# Changes to a minibinder against a Maritalea HTH arsR-type domain-containing protein

The target was an HTH arsR-type domain-containing protein from Maritalea.

Target sequence: MLSREQIEDAASLAHAFSSTTRMQILLELLQGERCVEELSKLTEYNAANCSQHLQLLRRLKIVRAFRRGHSNFYCLEHTEHVRSVLCALSQQSEV

Starting binder sequence: MSKKELLSIFSKYIQFLEAYIKGIEKGESFEEIRAKMKELFEKEAGKLSESVKKHFKKILELPDEELKALMEKLFKALVDFGKQ

Modelled complex:
């Protein structure tokens, strides 16, 4: 039986994956590290929206930020785990 | 099917899972949880193709144990995400 903490952690992770915008960001980060400008171009969302989503993902430790040159870049904290969640979803989405 | 439509399907499954996890935490009956999933689906059904709508209508009418098993499979993927 899962603890209350484990249930709360899973609910937070579910929330992270519950947005089409955030999933689009995660898919792009599977391809490599990106700055906010690149993500904005790739996802159809302005930089402010992308930043809001990235901060949520950062707070949940799904992504991390680092500085390269004059820009902040983001990458996945746990790349294979993101891939695993998307794989599980893909298996259920046959239409 | 477009990449964006596929990701919206993924996010819908996760929304159902979120309702499931939160419902268990609150002690809701599975009947109450399923009703919330149906509400979440109906809210955005107009954006979905007919085949995708048929898919989710079929999923939401599964027997309790089958729908629970599906939710538990997705839940396990998220719990495994939290482990190292």
């Amino acid at each position: 039986m899962l603890s209350r903490e484990q249930i709360e952690d899973a609910a937070s992770l579910a929330h992270a994956f519950s947005s089409t915008t955030r999933m689009q960001i995660l898919l792009e980060l599977l391809q490599g590290e990106r700055c906010v400008e690149e993500l904005s171009k790739l996802t159809e969302y302005n930089a402010a929206n992308c930043s809001q989503h990235l901060q949520l993902l950062r707070r949940l430790k799904i992504v991390r930020a680092f500085r390269r040159g004059h820009s902040n870049f983001y990458c996945l904290e746990h790349t294979e785990h993101v891939r695993s969640v998307l794989c599980a979803l893909s298996q259920q989405s046959e239409v | 099917m477009s990449k964006k439509e596929l990701l919206s399907i993924f996010s819908k499954y996760i929304q159902f899972l979120e309702a499931y996890i939160k419902g268990i935490e609150k002690g809701e009956s599975f009947e109450e949880i399923r009703a919330k999933m149906k509400e979440l689906f109906e809210k955005e059904a107009g954006k979905l193709s007919e085949s995708v709508k048929k898919h989710f209508k079929k999923i939401l009418e599964l027997p309790d144990e089958e729908l629970k098993a599906l939710m538990e499979k997705l839940f396990k993927a998220l719990v495994d995400f939290g482990k190292q």

All structures and binding effects described here were computed predictions rather than measurements.

## Variant 1: p.Lys4Leu + p.Ile21Val

With p.Lys4Leu + p.Ile21Val, the binder was predicted to bind far worse than the starting design, which remained the parent sequence. In binder helix 1, Lys4 had made no steady target contact, while Ile21 had rested against target Ala10 and Ala11. The variant could not be placed reliably on the target. Valine may have been too short to cover those alanines, but neither change was tested alone.

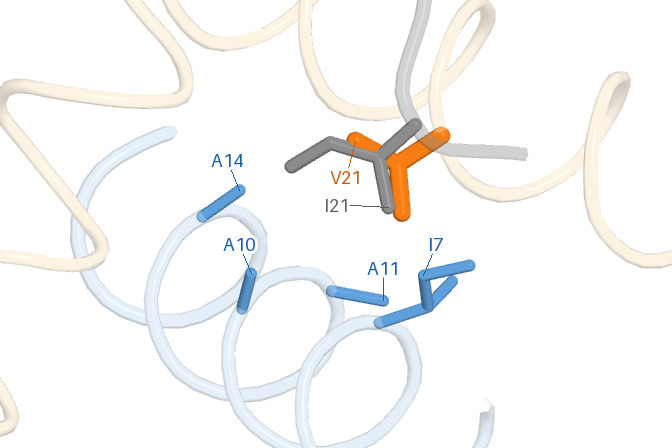
The p.Ile21Val site, with the old side chain in gray, the new one in orange, and target Ile7, Ala10, Ala11 and Ala14 in blue. Dashes in these pictures mark polar contacts in a single prediction; a bond that most other predictions lack is treated as absent in the text.

## Variant 2: p.Tyr13Arg + p.Phe75Gln

Versus the parent sequence, p.Tyr13Arg + p.Phe75Gln was predicted to bind worse and was dropped. Binder Tyr13 in helix 1 had hydrogen-bonded to the backbone of target Gln92, and binder Phe75 in helix 4 had covered target Leu2 and Ala10. No dependable binding arrangement emerged. Replacing either ring with a charged or polar side chain could have cost hydrophobic contact.

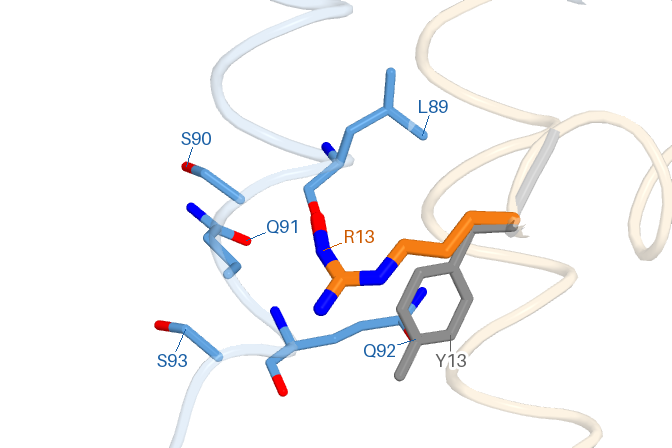
The p.Tyr13Arg site with target Leu89 through Ser93.

## Variant 3: p.Ser11Asn + p.Ile21Ala

Swapped into the parent sequence, p.Ser11Asn + p.Ile21Ala greatly impaired predicted binding and was not kept. In binder helix 1, Ser11 had only grazed target Phe17 through Thr20 and Met23, while Ile21 had met target Ala10 and Ala11. The variant's placement was uncertain. Shortening residue 21 was again a possible cause, as was crowding by the larger asparagine.

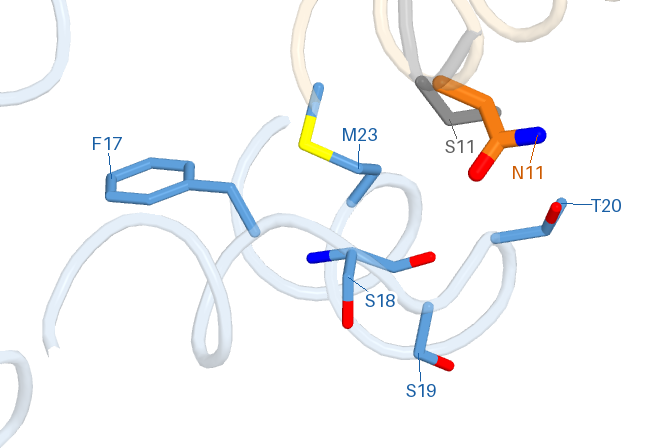
The p.Ser11Asn site with target Phe17 through Thr20 and Met23.

## Variant 4: p.Leu7His

With p.Leu7His, the binder was expected to bind far worse, so leucine stayed. Binder Leu7 in helix 1 had nestled against target Met23, Gln24 and Leu27, whereas histidine yielded no convincing complex. Its rigid, polar ring probably suited this largely nonpolar patch poorly.

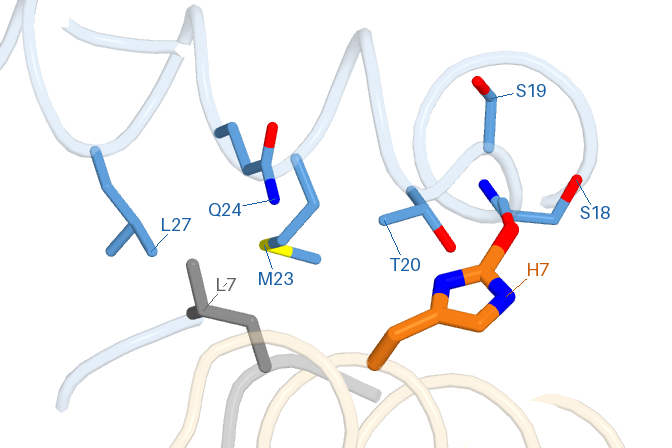
The p.Leu7His site with target residues including Met23, Gln24 and Leu27.

## Variant 5: p.Phe81Leu

Versus the parent sequence, p.Phe81Leu was predicted to bind better and was carried forward. Binder Phe81 in helix 4 had contacted target Leu13, Phe17, Ile62, His81, Val82 and Val85, and leucine kept all but Ile62 and Val85. Binder Gln84 gained a hydrogen bond to target His81, while binder Glu18 stopped resting against target His15. The smaller, still hydrophobic side chain may have let the binder's C-terminus settle more favorably.

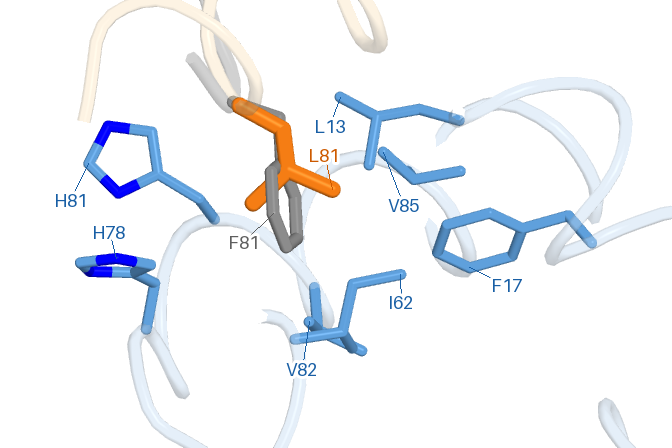
The p.Phe81Leu site with target residues including Leu13, Phe17, His81 and Val82.

## Variant 6: p.Met1Val + p.Leu81Tyr

Introduced into the new parent sequence, p.Met1Val + p.Leu81Tyr impaired modelled binding and was discarded. Binder residue 1 only brushed the target, at Ser93 before and Val95 afterward. Binder Tyr81 lay against target His78 and His81, giving up leucine's contacts with target Leu13, Phe17 and Val82, and binder Gln84 lost its hydrogen bond. The bulky, hydroxyl-bearing ring plausibly fitted the hydrophobic site poorly, although its effect was not isolated.

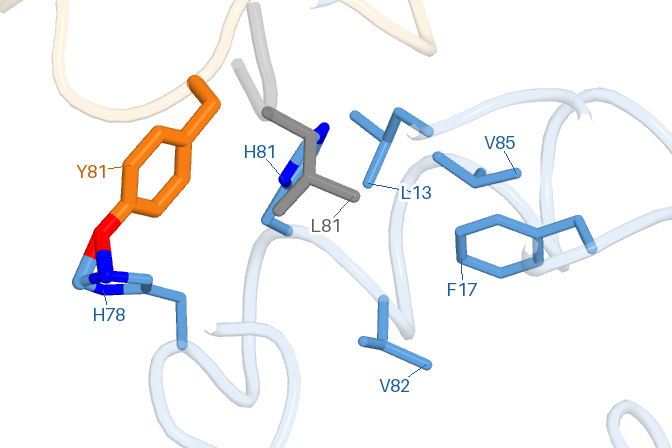
The p.Leu81Tyr site with target residues including Leu13, Phe17, His78 and His81.

## Variant 7: p.Gln84Asn

When p.Gln84Asn was made, the binder was predicted to bind far worse, and glutamine was retained. At the binder's C-terminus, both amides touched target His78 and His81 and hydrogen-bonded to the latter. Binder Leu81 lost contact with target Val82, but so small a difference did not readily explain the large drop.

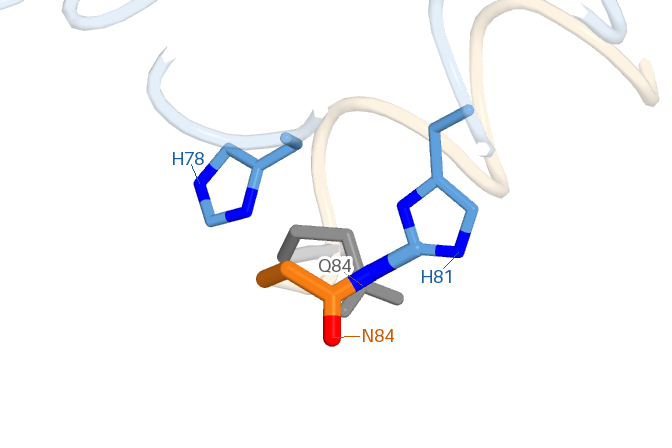
The p.Gln84Asn site with target His78 and His81.

## Variant 8: p.Leu70Phe

Compared with the parent sequence, p.Leu70Phe bound better in the prediction and was kept alongside p.Phe81Leu. Binder residue 70 in helix 4 leaned on target Gln92 both before and after. New contacts joined binder Lys73 to target Ala88 and binder Leu78 to target Ala10, suggesting that the larger ring adjusted how the helix sat.

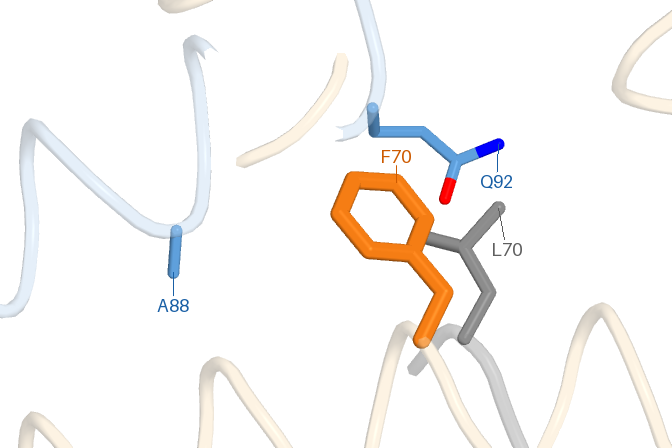
The p.Leu70Phe site with target Ala88 and Gln92.

## Variant 9: p.Gln84Asn

Swapped into the updated parent sequence, p.Gln84Asn again sharply impaired predicted binding and was dropped. Binder Asn84 kept the hydrogen bond to target His81 and added a backbone hydrogen bond with target His78, though it no longer lay snugly against His81. Glutamine's extra reach may have mattered, but the contacts left the size of the loss unexplained.

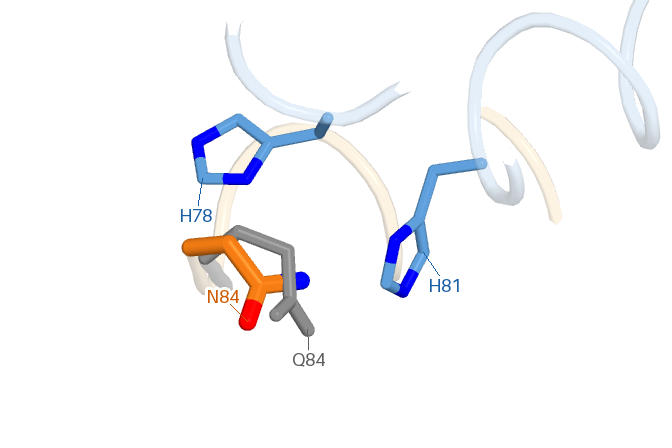
The p.Gln84Asn change beside target His78 and His81.

## Variant 10: p.Ser11Ala

With p.Ser11Ala, the binder was expected to bind about equally well, and the parent sequence stood. Binder Ser11 had by now formed a hydrogen bond to the backbone of target Ser18, whereas alanine simply rested against that residue. Binder Leu7 also lost contact with target Thr20. The hydroxyl seemed dispensable, perhaps because its bond only repaid the cost of shedding water.

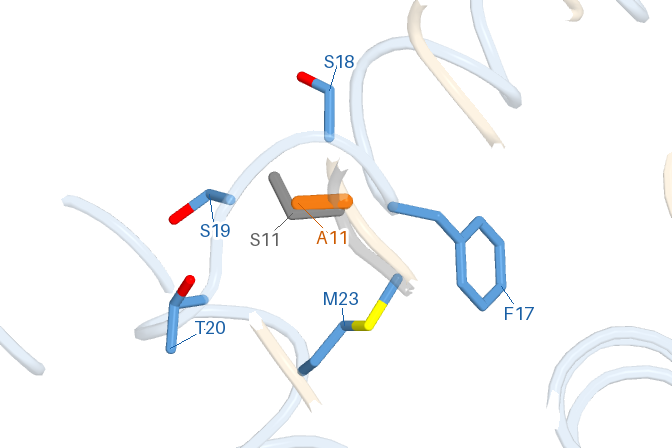
The p.Ser11Ala site with target Ser18 and its neighbors.

## Variant 11: p.Gln84Tyr

Versus the parent sequence, p.Gln84Tyr was predicted to bind far worse and was rejected. Binder Tyr84 still touched target His78 and His81 but lacked glutamine's hydrogen bond. That loss may have contributed, although asparagine had kept the bond and also fared badly, so side-chain length and shape probably mattered too.

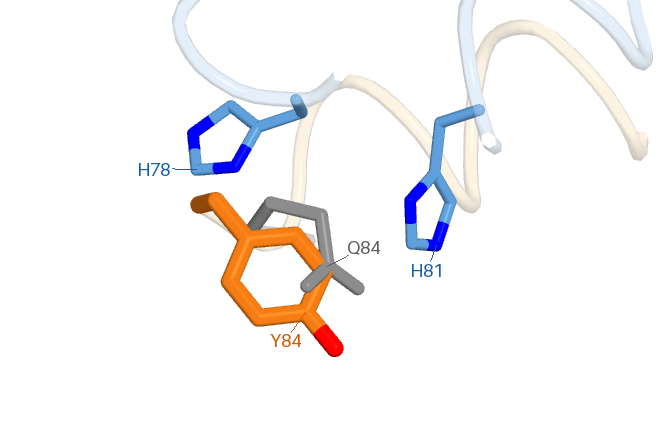
The p.Gln84Tyr site with target His78 and His81.

## Variant 12: p.Tyr13Ile + p.Phe70Leu

Placed in the parent sequence, p.Tyr13Ile + p.Phe70Leu left computed binding about the same and was not adopted. Binder Ile13 met target Leu89 and Gln92 as tyrosine had, and binder Leu70 added a backbone hydrogen bond with Gln92. Binder Ile9 and Leu74 reached target Ser93 and Gln92, respectively, while binder Lys73 left target Ala88. These gains may have offset the reversal of p.Leu70Phe.

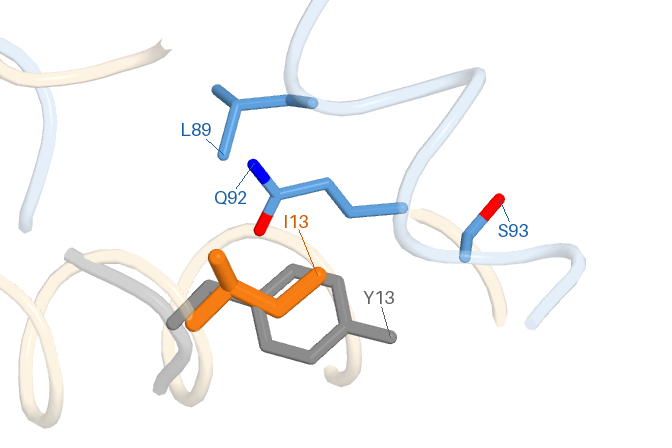
The p.Tyr13Ile site with target Leu89, Gln92 and Ser93.

## Variant 13: p.Leu7Phe + p.Phe75Gln

When p.Leu7Phe + p.Phe75Gln was made, the binder was predicted to bind far worse, and neither change was kept. Binder Leu7 had contacted target Thr20, Met23, Gln24 and Leu27, and binder Phe75 had covered target Leu2, Ile7 and Ala10. No reliable complex emerged. Excess bulk at position 7, lost hydrophobic surface at position 75, or both could have been responsible.

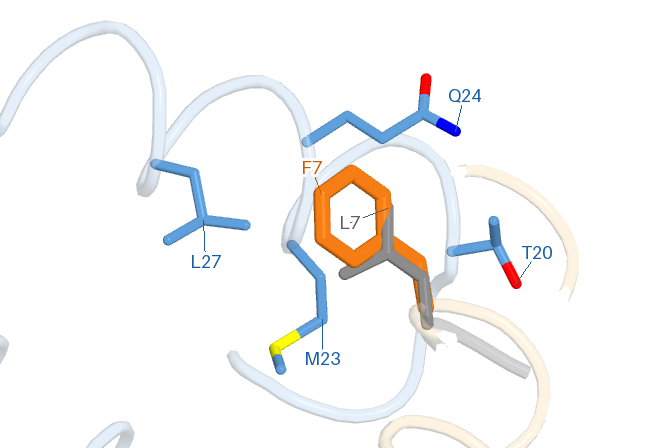
The p.Leu7Phe site with target Thr20, Met23, Gln24 and Leu27.

## Variant 14: p.Phe10Leu + p.Ile21Leu

Against the parent sequence, p.Phe10Leu + p.Ile21Leu bound far worse in the model and was discarded. In binder helix 1, Leu10 kept target Met23 and Leu89 but lost Ser90, while Leu21 touched target Ala10 in addition to Ala11. Binder Ser11 lost its hydrogen bond to target Ser18, and binder Val79 parted from target Leu2. Both changes preserved hydrophobicity, so shape probably mattered at one or both sites.

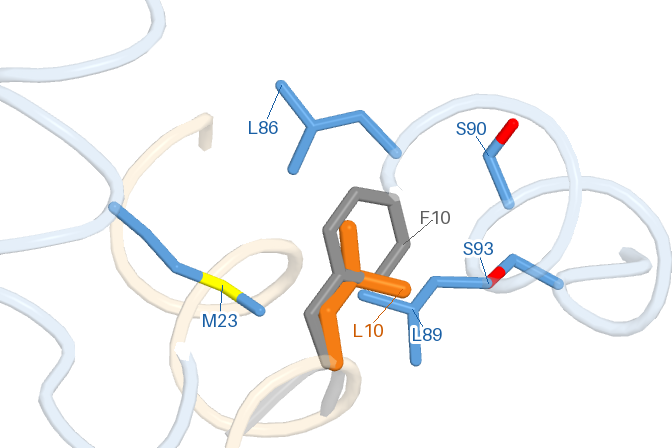
The p.Phe10Leu site with target residues including Met23, Leu89 and Ser90.

## Variant 15: p.Ile14Glu + p.Leu78Ala

Swapped into the parent sequence, p.Ile14Glu + p.Leu78Ala severely impaired predicted binding and was dropped. Binder Ile14 in helix 1 had sat against target Ala14, Phe17, Ser18 and Leu89, and binder Leu78 in helix 4 against target Ala10, Leu13, Ala14, Phe17 and Val85. The variant had no trustworthy placement. A buried charge or a cavity could each have disrupted this hydrophobic center.

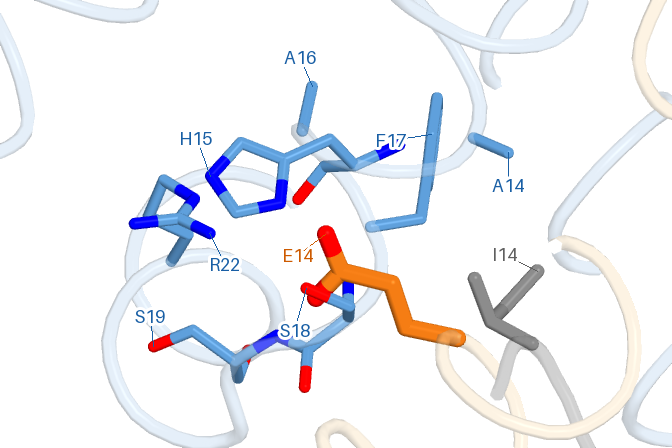
The p.Ile14Glu site, with the variant laid onto the parent's pose, beside target residues including Ala14, Phe17 and Ser18.

## Variant 16: p.Ser11Ala + p.Leu74Ile

With p.Ser11Ala + p.Leu74Ile, the binder was predicted to bind better, and both changes entered the parent sequence. Binder Ala11 again touched target Ser18 without a hydrogen bond, and binder Ile74 in helix 4 kept leucine's contacts with target Ala88 and Leu89. Binder Lys73 shifted from target Ala88 to Gln91, while binder Leu7 and Tyr13 lost target Thr20 and Gln92, respectively. Because p.Ser11Ala alone had been neutral, the gain probably came from isoleucine's different branching, by itself or together with the alanine.

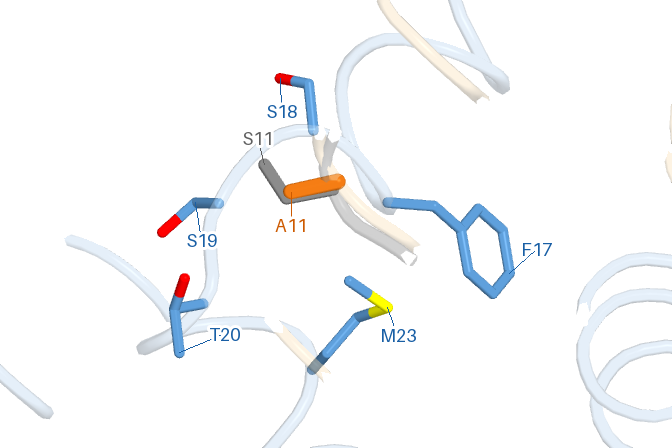
The p.Ser11Ala site with target Phe17 through Thr20 and Met23.

## Variant 17: p.Ile74Phe

Versus that parent sequence, p.Ile74Phe was predicted to bind far worse, so isoleucine stayed. Binder Ile74 had fitted against target Ala88 and Leu89, whereas the variant could not be positioned with confidence. The ring was probably too large for a space that had accepted leucine and isoleucine.

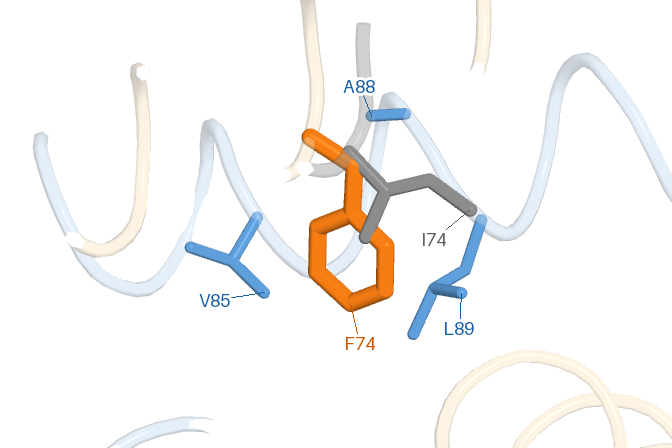
The p.Ile74Phe site with target Val85, Ala88 and Leu89.

## Final design: p.Ser11Ala + p.Leu70Phe + p.Leu74Ile + p.Phe81Leu

Variant 16 was the best design overall. It was predicted to bind far better than the start, with a confidently modelled interface.

Final binder sequence: MSKKELLSIFAKYIQFLEAYIKGIEKGESFEEIRAKMKELFEKEAGKLSESVKKHFKKILELPDEELKAFMEKIFKALVDLGKQ

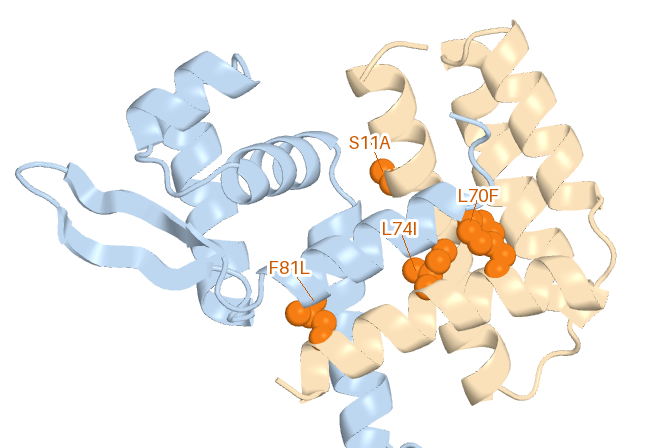
The whole final complex, with the target in pale blue, the binder in pale orange and side chains that differ from the start as orange spheres.

## What the predictions favored

The predictions favored a closely fitted hydrophobic face on binder helices 1 and 4. At its center, binder Ile14 and Leu78 covered target Ala14 and Phe17. Around them, binder Leu7 and Phe10 met the patch at target Met23, and binder Phe75 met target Leu2, Ile7 and Ala10. Every variant altering these residues or binder Ile21 fared worse, although only Leu7 was changed alone.

Along binder helix 4, the models preferred aliphatic side chains at 74 and 81, isoleucine and leucine respectively, but phenylalanine at 70 beside target Gln92. They favored glutamine at binder position 84, hydrogen-bonded to target His81. Binder position 11 accepted serine or alanine, and position 13 tolerated isoleucine when paired with Leu70.

The changes to avoid in the binder, by these predictions, were polar or charged residues on the hydrophobic face, shortening of its central side chains, aromatic rings at 74 or 81, and asparagine or tyrosine at 84.